# Reading a nanobody interface on HigB

An arginine, long and positively charged, projects from a helix of the mRNA interferase HigB, amid mostly small or nonpolar neighbours. This surface is the target for a 112-residue nanobody.

Target sequence: MHVITHARITEASQKWPHAQSALDGWYRIIKANDPKDFAAMKALFPAVDKVGKFYVFDIGGNKIRLIAVVMYKAKKVYIRHVLTHKEYDNENWKEG

Starting nanobody: EVQLVESGGGLVQAGGSLRLSCVASGIDISSHVLAWYRQPPGNERDWVATIVRVGTIYADSVKGRFTVSRDNAKNTLYLQMNSLEPEDTATYYCWDQNKAIWGQGTLVTVSS

Predicted complex (target, then binder):
Amino acid sequence: MHVITHARITEASQKWPHAQSALDGWYRIIKANDPKDFAAMKALFPAVDKVGKFYVFDIGGNKIRLIAVVMYKAKKVYIRHVLTHKEYDNENWKEG
Amino acid sequence: EVQLVESGGGLVQAGGSLRLSCVASGIDISSHVLAWYRQPPGNERDWVATIVRVGTIYADSVKGRFTVSRDNAKNTLYLQMNSLEPEDTATYYCWDQNKAIWGQGTLVTVSS
């Protein structure tokens, strides 16, 4: 699938250098695969959760949450937020 | 304690082959997303390959020469490296994506 955009991964990696490899790993898997639905996505990322329209990925041993909108027909993943676990629990991200 | 321990590195001539191992302890890696990275001397750590439950993904620079596999009975990740080139000289690291942990690394030196 095409990631919109890789710059969000680069920015998050600069902000959290320890998460760089986990973010890179997520990006590599998404780029190389075309899952058709949530079940196929969960086969790639067993800890992924769906909250309304949002997909929530656990990154870096549960320290980072990557929040995306997935367009299966278009083969696109839109990164909306990359948050710490604390920021995620604050739930402000649901407004965007 | 959870650990990943790489082995199998060494000195090899260009065109040669090596097989790297990464043995996991304290966790079951059978369903994990695992990867190999490498760090050439004086450079940043580069992605080499990833294994997911139902597939493998390779960097373009190693595609066709390297094969990643796992043996669930031995809780071990492998990297078979063929047709080695001097540019493959690096410390090779095992990475568990699910746990966000690294191994200690194993040095591969490819001489011309």

Every structure and binding outcome here is a prediction, with no experiment behind it. Numbering runs sequentially along each chain rather than following an antibody scheme. Each variant is made from, and compared with, the current lead, which is initially the starting nanobody.

## CDR3 and CDR2 along the helix

If we swap in Q97Y, in CDR3, does the binder hold onto the target any differently?

Result: Yes, it is predicted to lose hold. Q97 hydrogen-bonds to the backbone of the target's A22 and lies against A22 and G25. The variant has no reliable pose, perhaps because a rigid ring cannot reproduce the amide's bond.

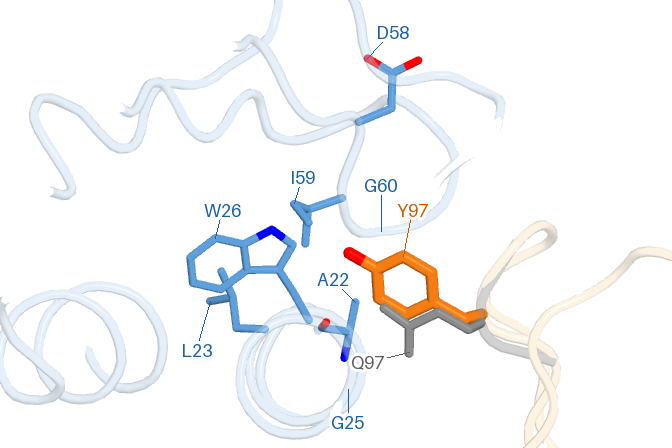
Q97Y overlaid on the earlier pose near the target's A22, G25 and W26, with the old side chain gray, the new one orange and target residues blue. Throughout, dashed lines are the polar contacts of just the one model drawn; the description keeps to bonds found in a majority of the models.

Claim: the CDR2 variant T50I and the current lead bind about equally. True or false?

Result: False; predicted binding is worse. T50 only grazes the target's I29, and with isoleucine the model cannot place the binder confidently. Extra nonpolar bulk seems unwelcome here.

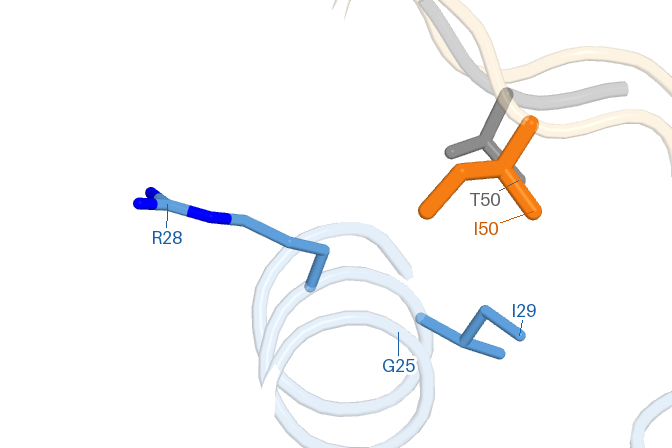
T50I beside the target's G25, R28 and I29.

Is binding preserved in the CDR3 variant W95H?

Result: No, computed binding is reduced. W95 covers the target's S21 and A22, whereas histidine yields no dependable pose. Such small residues may need a broad ring over them.

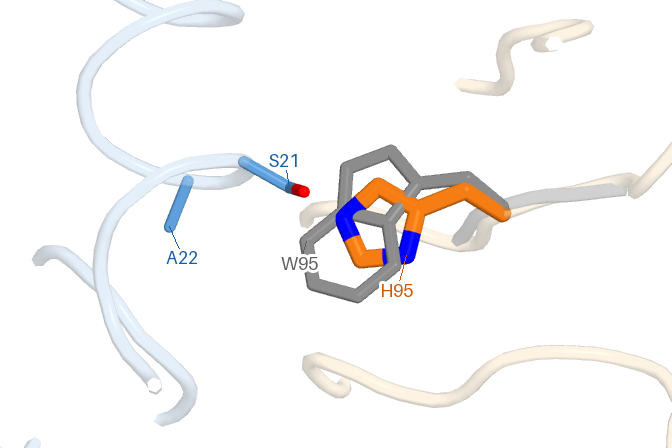
W95H overlaid on the earlier pose, with the target's S21 and A22.

## CDR1 and CDR2 around R28 and I29

So if I introduce H32N and V33A in CDR1, does binding go down?

Result: No, it is predicted to go up, and both substitutions carry forward. Position 32 makes no steady contact either way, while shortening V33 reduces its packing on the target's I29 to a light touch. These contacts do not explain the gain, and neither substitution can be credited alone.

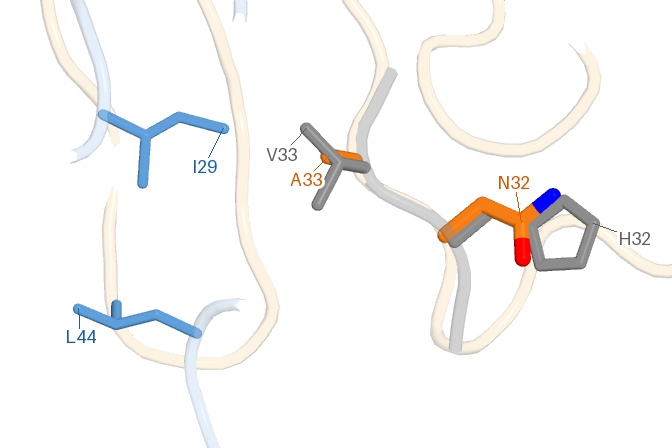
H32N and V33A, with the target's I29 and L44.

What is your verdict on T50D in CDR2: a help, a hindrance, or neither?

Result: A large predicted help, making this the current lead. T50, which by now rests against the target's I29, gives way to an aspartate that forms a salt bridge with the target's R28. The binder's framework Y37 also moves its hydrogen bond from the target's D24 to R28. Giving the arginine two polar partners, one oppositely charged, probably accounts for the gain.

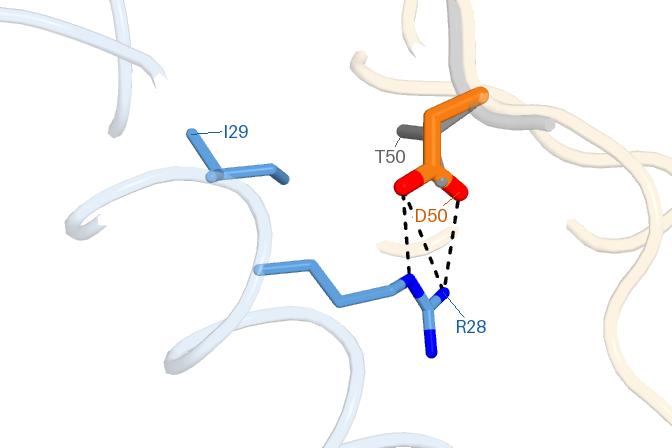
T50D beside the target's R28 and I29.

## The CDR loops and the neighbouring target surface

Is the effect of R53P in CDR2 plus Q97F in CDR3 positive, negative, or null?

Result: Strongly negative for predicted affinity. Proline barely reaches the target's A43, where R53 packs. F97 keeps the target's A22 and G25 and adds W26 and F45, but loses glutamine's backbone hydrogen bond. Either substitution could be responsible.

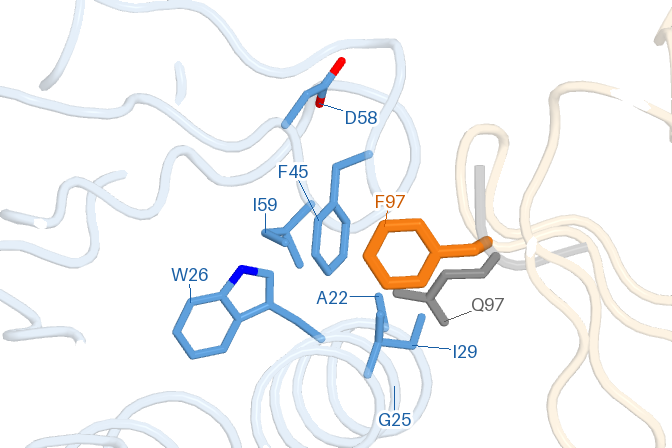
Q97F among the target's A22, G25, W26 and F45.

If we swap in N98D, in CDR3, does the binder hold on any differently?

Result: Not really; the prediction is about the same, so N98 stays. Asparagine brushes the target's P46 and G61, while aspartate settles against P46. The new charge finds no salt bridge, which may be why it adds little.

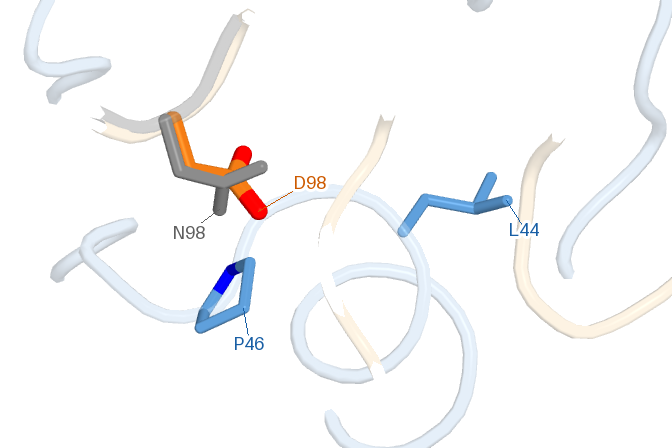
N98D near the target's L44 and P46.

Claim: a variant with A33G in CDR1 and N98R in CDR3 binds about as well as the current lead. True or false?

Result: False; modelled binding is far worse. Both original residues touch the target only lightly, A33 at I29 and N98 at P46 and G61, yet the variant has no trustworthy pose. Glycine's flexibility or arginine's size and charge could be to blame.

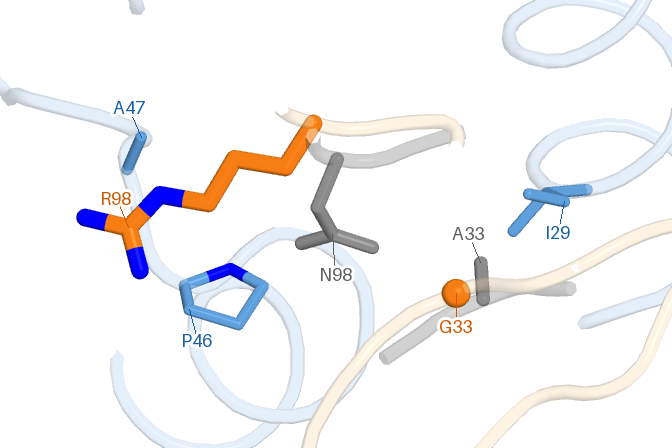
A33G and N98R, with the target's I29, P46 and A47.

Is binding preserved in the CDR3 variant A100Y?

Result: No, predicted binding is greatly reduced. A100 sits against the target's G60. Tyrosine spreads over the target's A22, I59, G60 and G61 and hydrogen-bonds to the D58 backbone. Elsewhere, the binder's I57 gains the target's R28, but Q97 stops packing on A22. The ring may crowd its neighbour, so a broader contact need not be a better one.

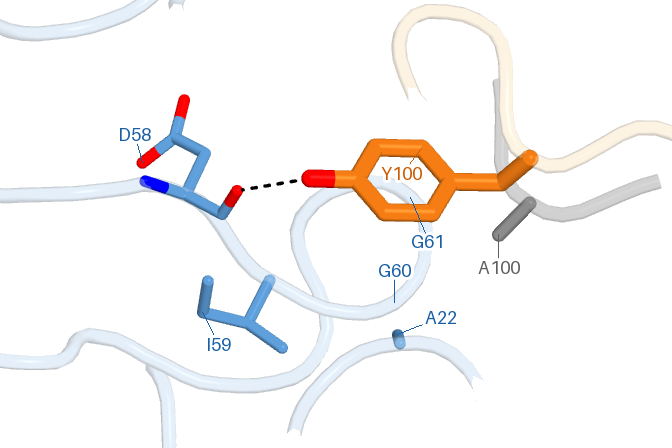
A100Y against the target's A22 and D58 through G61.

## The helix face from R28 to S21

So if I introduce D50E and I57V in CDR2, does binding go down?

Result: Yes, it drops sharply in the prediction. In the current lead, D50 pairs with the target's R28 and I57 packs on its I29 and A32; the variant cannot be placed with confidence. The longer acid may overshoot, or valine may fall short, but the pair cannot tell us which.

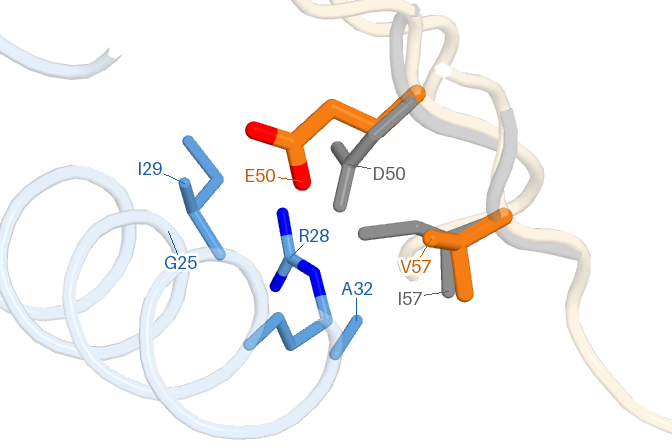
D50E and I57V overlaid on the earlier pose, with the target's R28, I29 and A32.

How would you judge D50N: a help, a hindrance, or neither?

Result: A large predicted hindrance, with no reliable pose. Asparagine is nearly aspartate's shape but, being neutral, cannot form the salt bridge to the target's R28. This suggests that the charge itself matters.

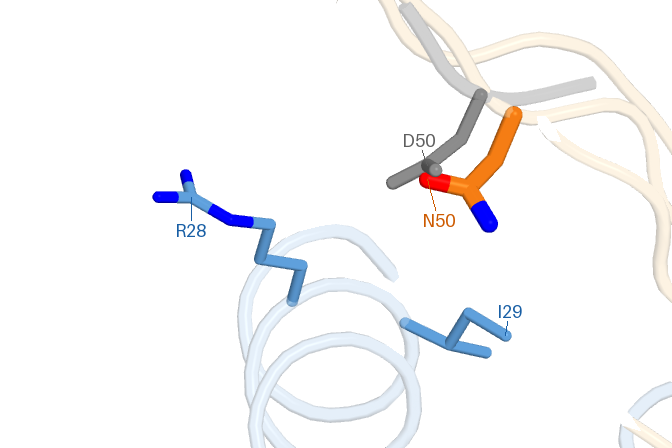
D50N beside the target's R28 and I29.

Is the effect of W95L, in CDR3, positive, negative, or null?

Result: Strongly negative for computed affinity. Leucine only skims the target's S21, where tryptophan covers both S21 and A22, and the binder's Q97 loses its hydrogen bond and packing. New contacts, from the binder's V54 to the target's L44 and between the backbones of binder N98 and target G61, do not compensate. As with histidine, a smaller side chain seems inadequate, and the large ring may also help seat Q97.

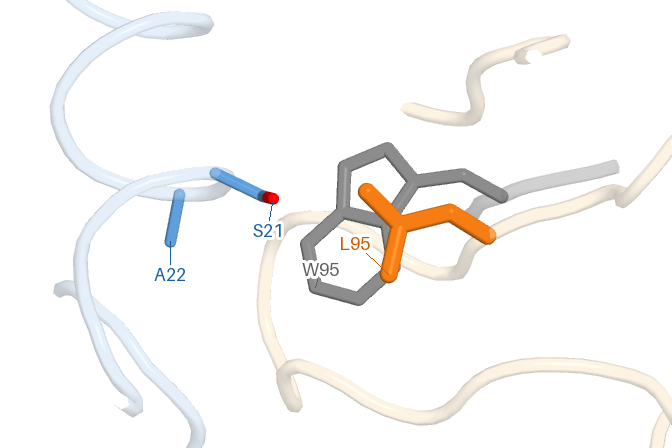
W95L beside the target's S21 and A22.

## CDR2 over I29 and L44, and the rest of the contact surface

If we swap in V52L, in CDR2, does the binder hold on any differently?

Result: Not really; predicted binding is much the same, and the current lead stands. Valine contacts the target's I29 and L44, leucine only I29. The extra carbon apparently brings no advantage.

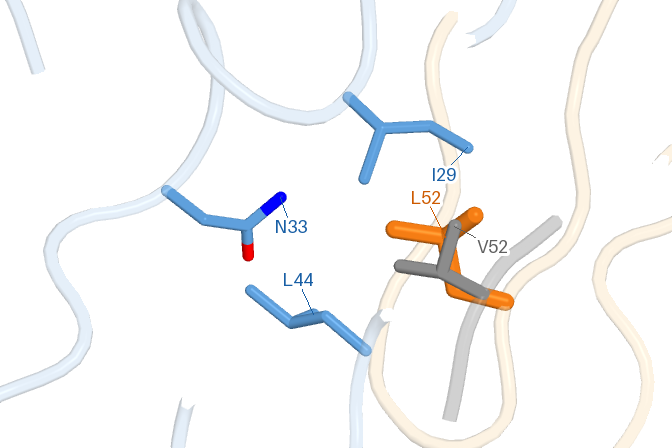
V52L with the target's I29, N33 and L44.

Claim: the V52T variant and the current lead bind about equally. True or false?

Result: False; it is predicted to bind better and becomes the current lead. Threonine keeps valine's branched shape and its contact with the target's I29, while the binder's V54 takes over L44. No hydrogen bond to the target appears for the new hydroxyl, so a subtle repositioning of the loop is one possible cause.

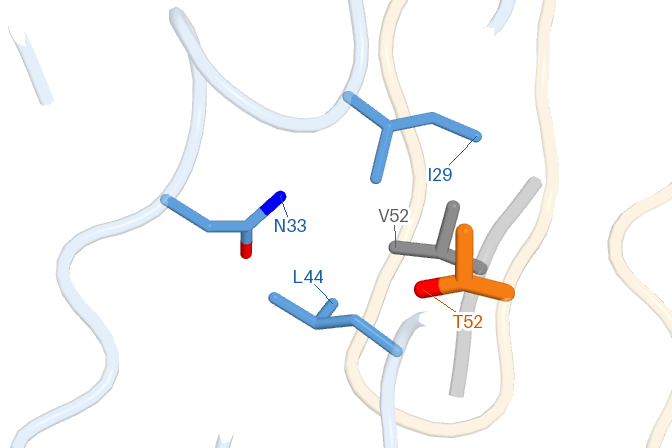
V52T with the target's I29, N33 and L44.

Is binding preserved when R53P and Q97F are made in this lead?

Result: No, modelled binding is greatly reduced. R53 now only brushes the target's K42 and A43, and proline brushes A43 alone. F97 again trades the bond to the target's A22 backbone for wider packing. Together with Q97Y, this casts suspicion on a ring at 97, though proline could also distort CDR2.

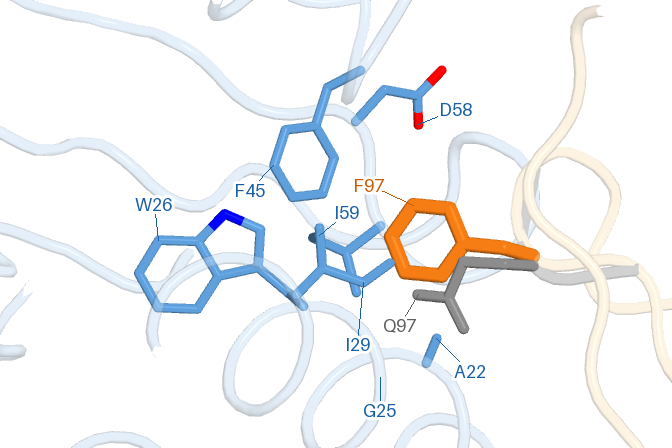
Q97F with the target's A22, G25, W26 and F45.

So if I introduce D50T, restoring the starting residue, does binding go down?

Result: Yes, it is predicted to drop. Threonine returns to the target's I29, the salt bridge with R28 disappears, and the binder's Y37 goes back to the target's D24. The reversal suggests that aspartate organizes both interactions with the arginine.

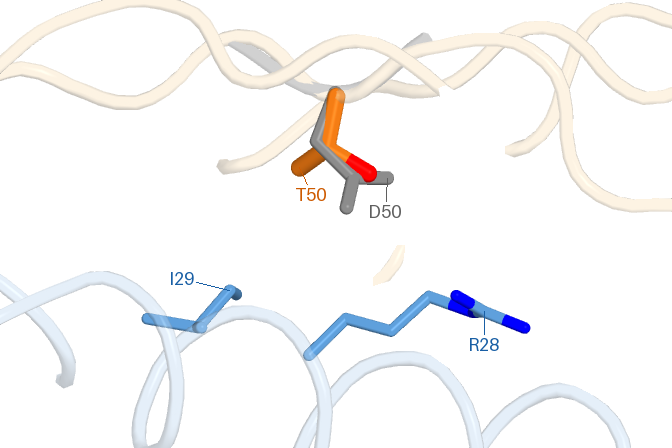
D50T beside the target's R28 and I29.

What is your verdict on T52I with R53H, both in CDR2: a help, a hindrance, or neither?

Result: A large predicted hindrance. I52 still meets the target's I29, but H53 loses arginine's faint contact with K42 and A43. The binder's V54 leaves the target's L44, while Y37 picks up S21. The loop may have shifted, though neither substitution is isolated.

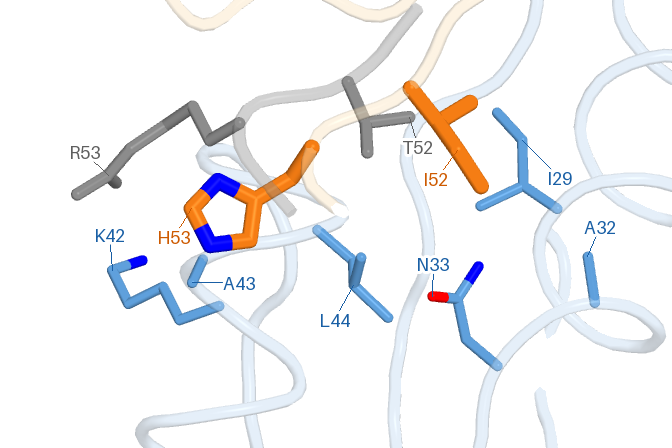
T52I and R53H, with the target's I29, K42, A43 and L44.

Is the effect of K99H, in CDR3, positive, negative, or null?

Result: Essentially null in the prediction, so K99 stays. Both side chains merely graze the target's G61, suggesting a peripheral position.

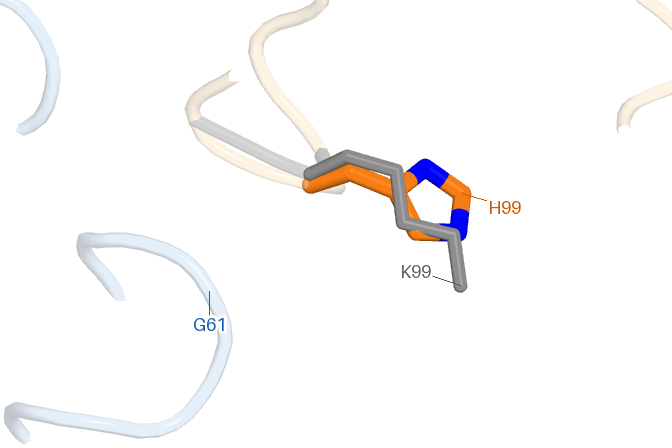
K99H beside the target's G61.

## The whole interface

The best design carries H32N, V33A, T50D and V52T. It is predicted to bind far better than the starting nanobody, with a confidently modelled interface.

Final nanobody: EVQLVESGGGLVQAGGSLRLSCVASGIDISSNALAWYRQPPGNERDWVADITRVGTIYADSVKGRFTVSRDNAKNTLYLQMNSLEPEDTATYYCWDQNKAIWGQGTLVTVSS

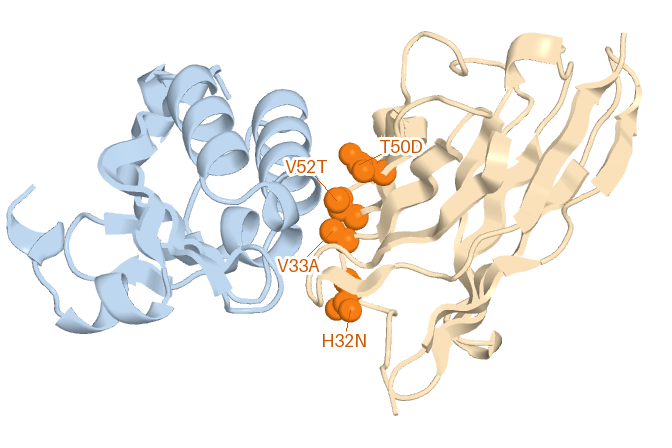
The final complex, with the target pale blue, the binder pale orange and side chains that differ from the start as orange spheres.

The predictions favor surrounding the target's R28 with an aspartate at binder position 50, a hydrogen bond from Y37 and packing from W47. They favor modest side chains on the adjacent nonpolar patch: the binder's T52 and I57 on the target's I29, I57 also on A32, and V54 on L44. The CDR1 residues N32 and A33 are supported only as a pair.

Over the target's S21 and A22, the predictions favor tryptophan at binder position 95, with W102 alongside on S21. They also favor glutamine at 97 to reach the target's A22 backbone, and a small alanine at 100 against its G60. Binder positions 98 and 99 tolerate aspartate and histidine, respectively, without gain.

The substitutions to avoid, on these predictions, are those that remove the charge at 50, shrink the ring at 95, or put an aromatic side chain at 97 or 100, however much extra surface it covers.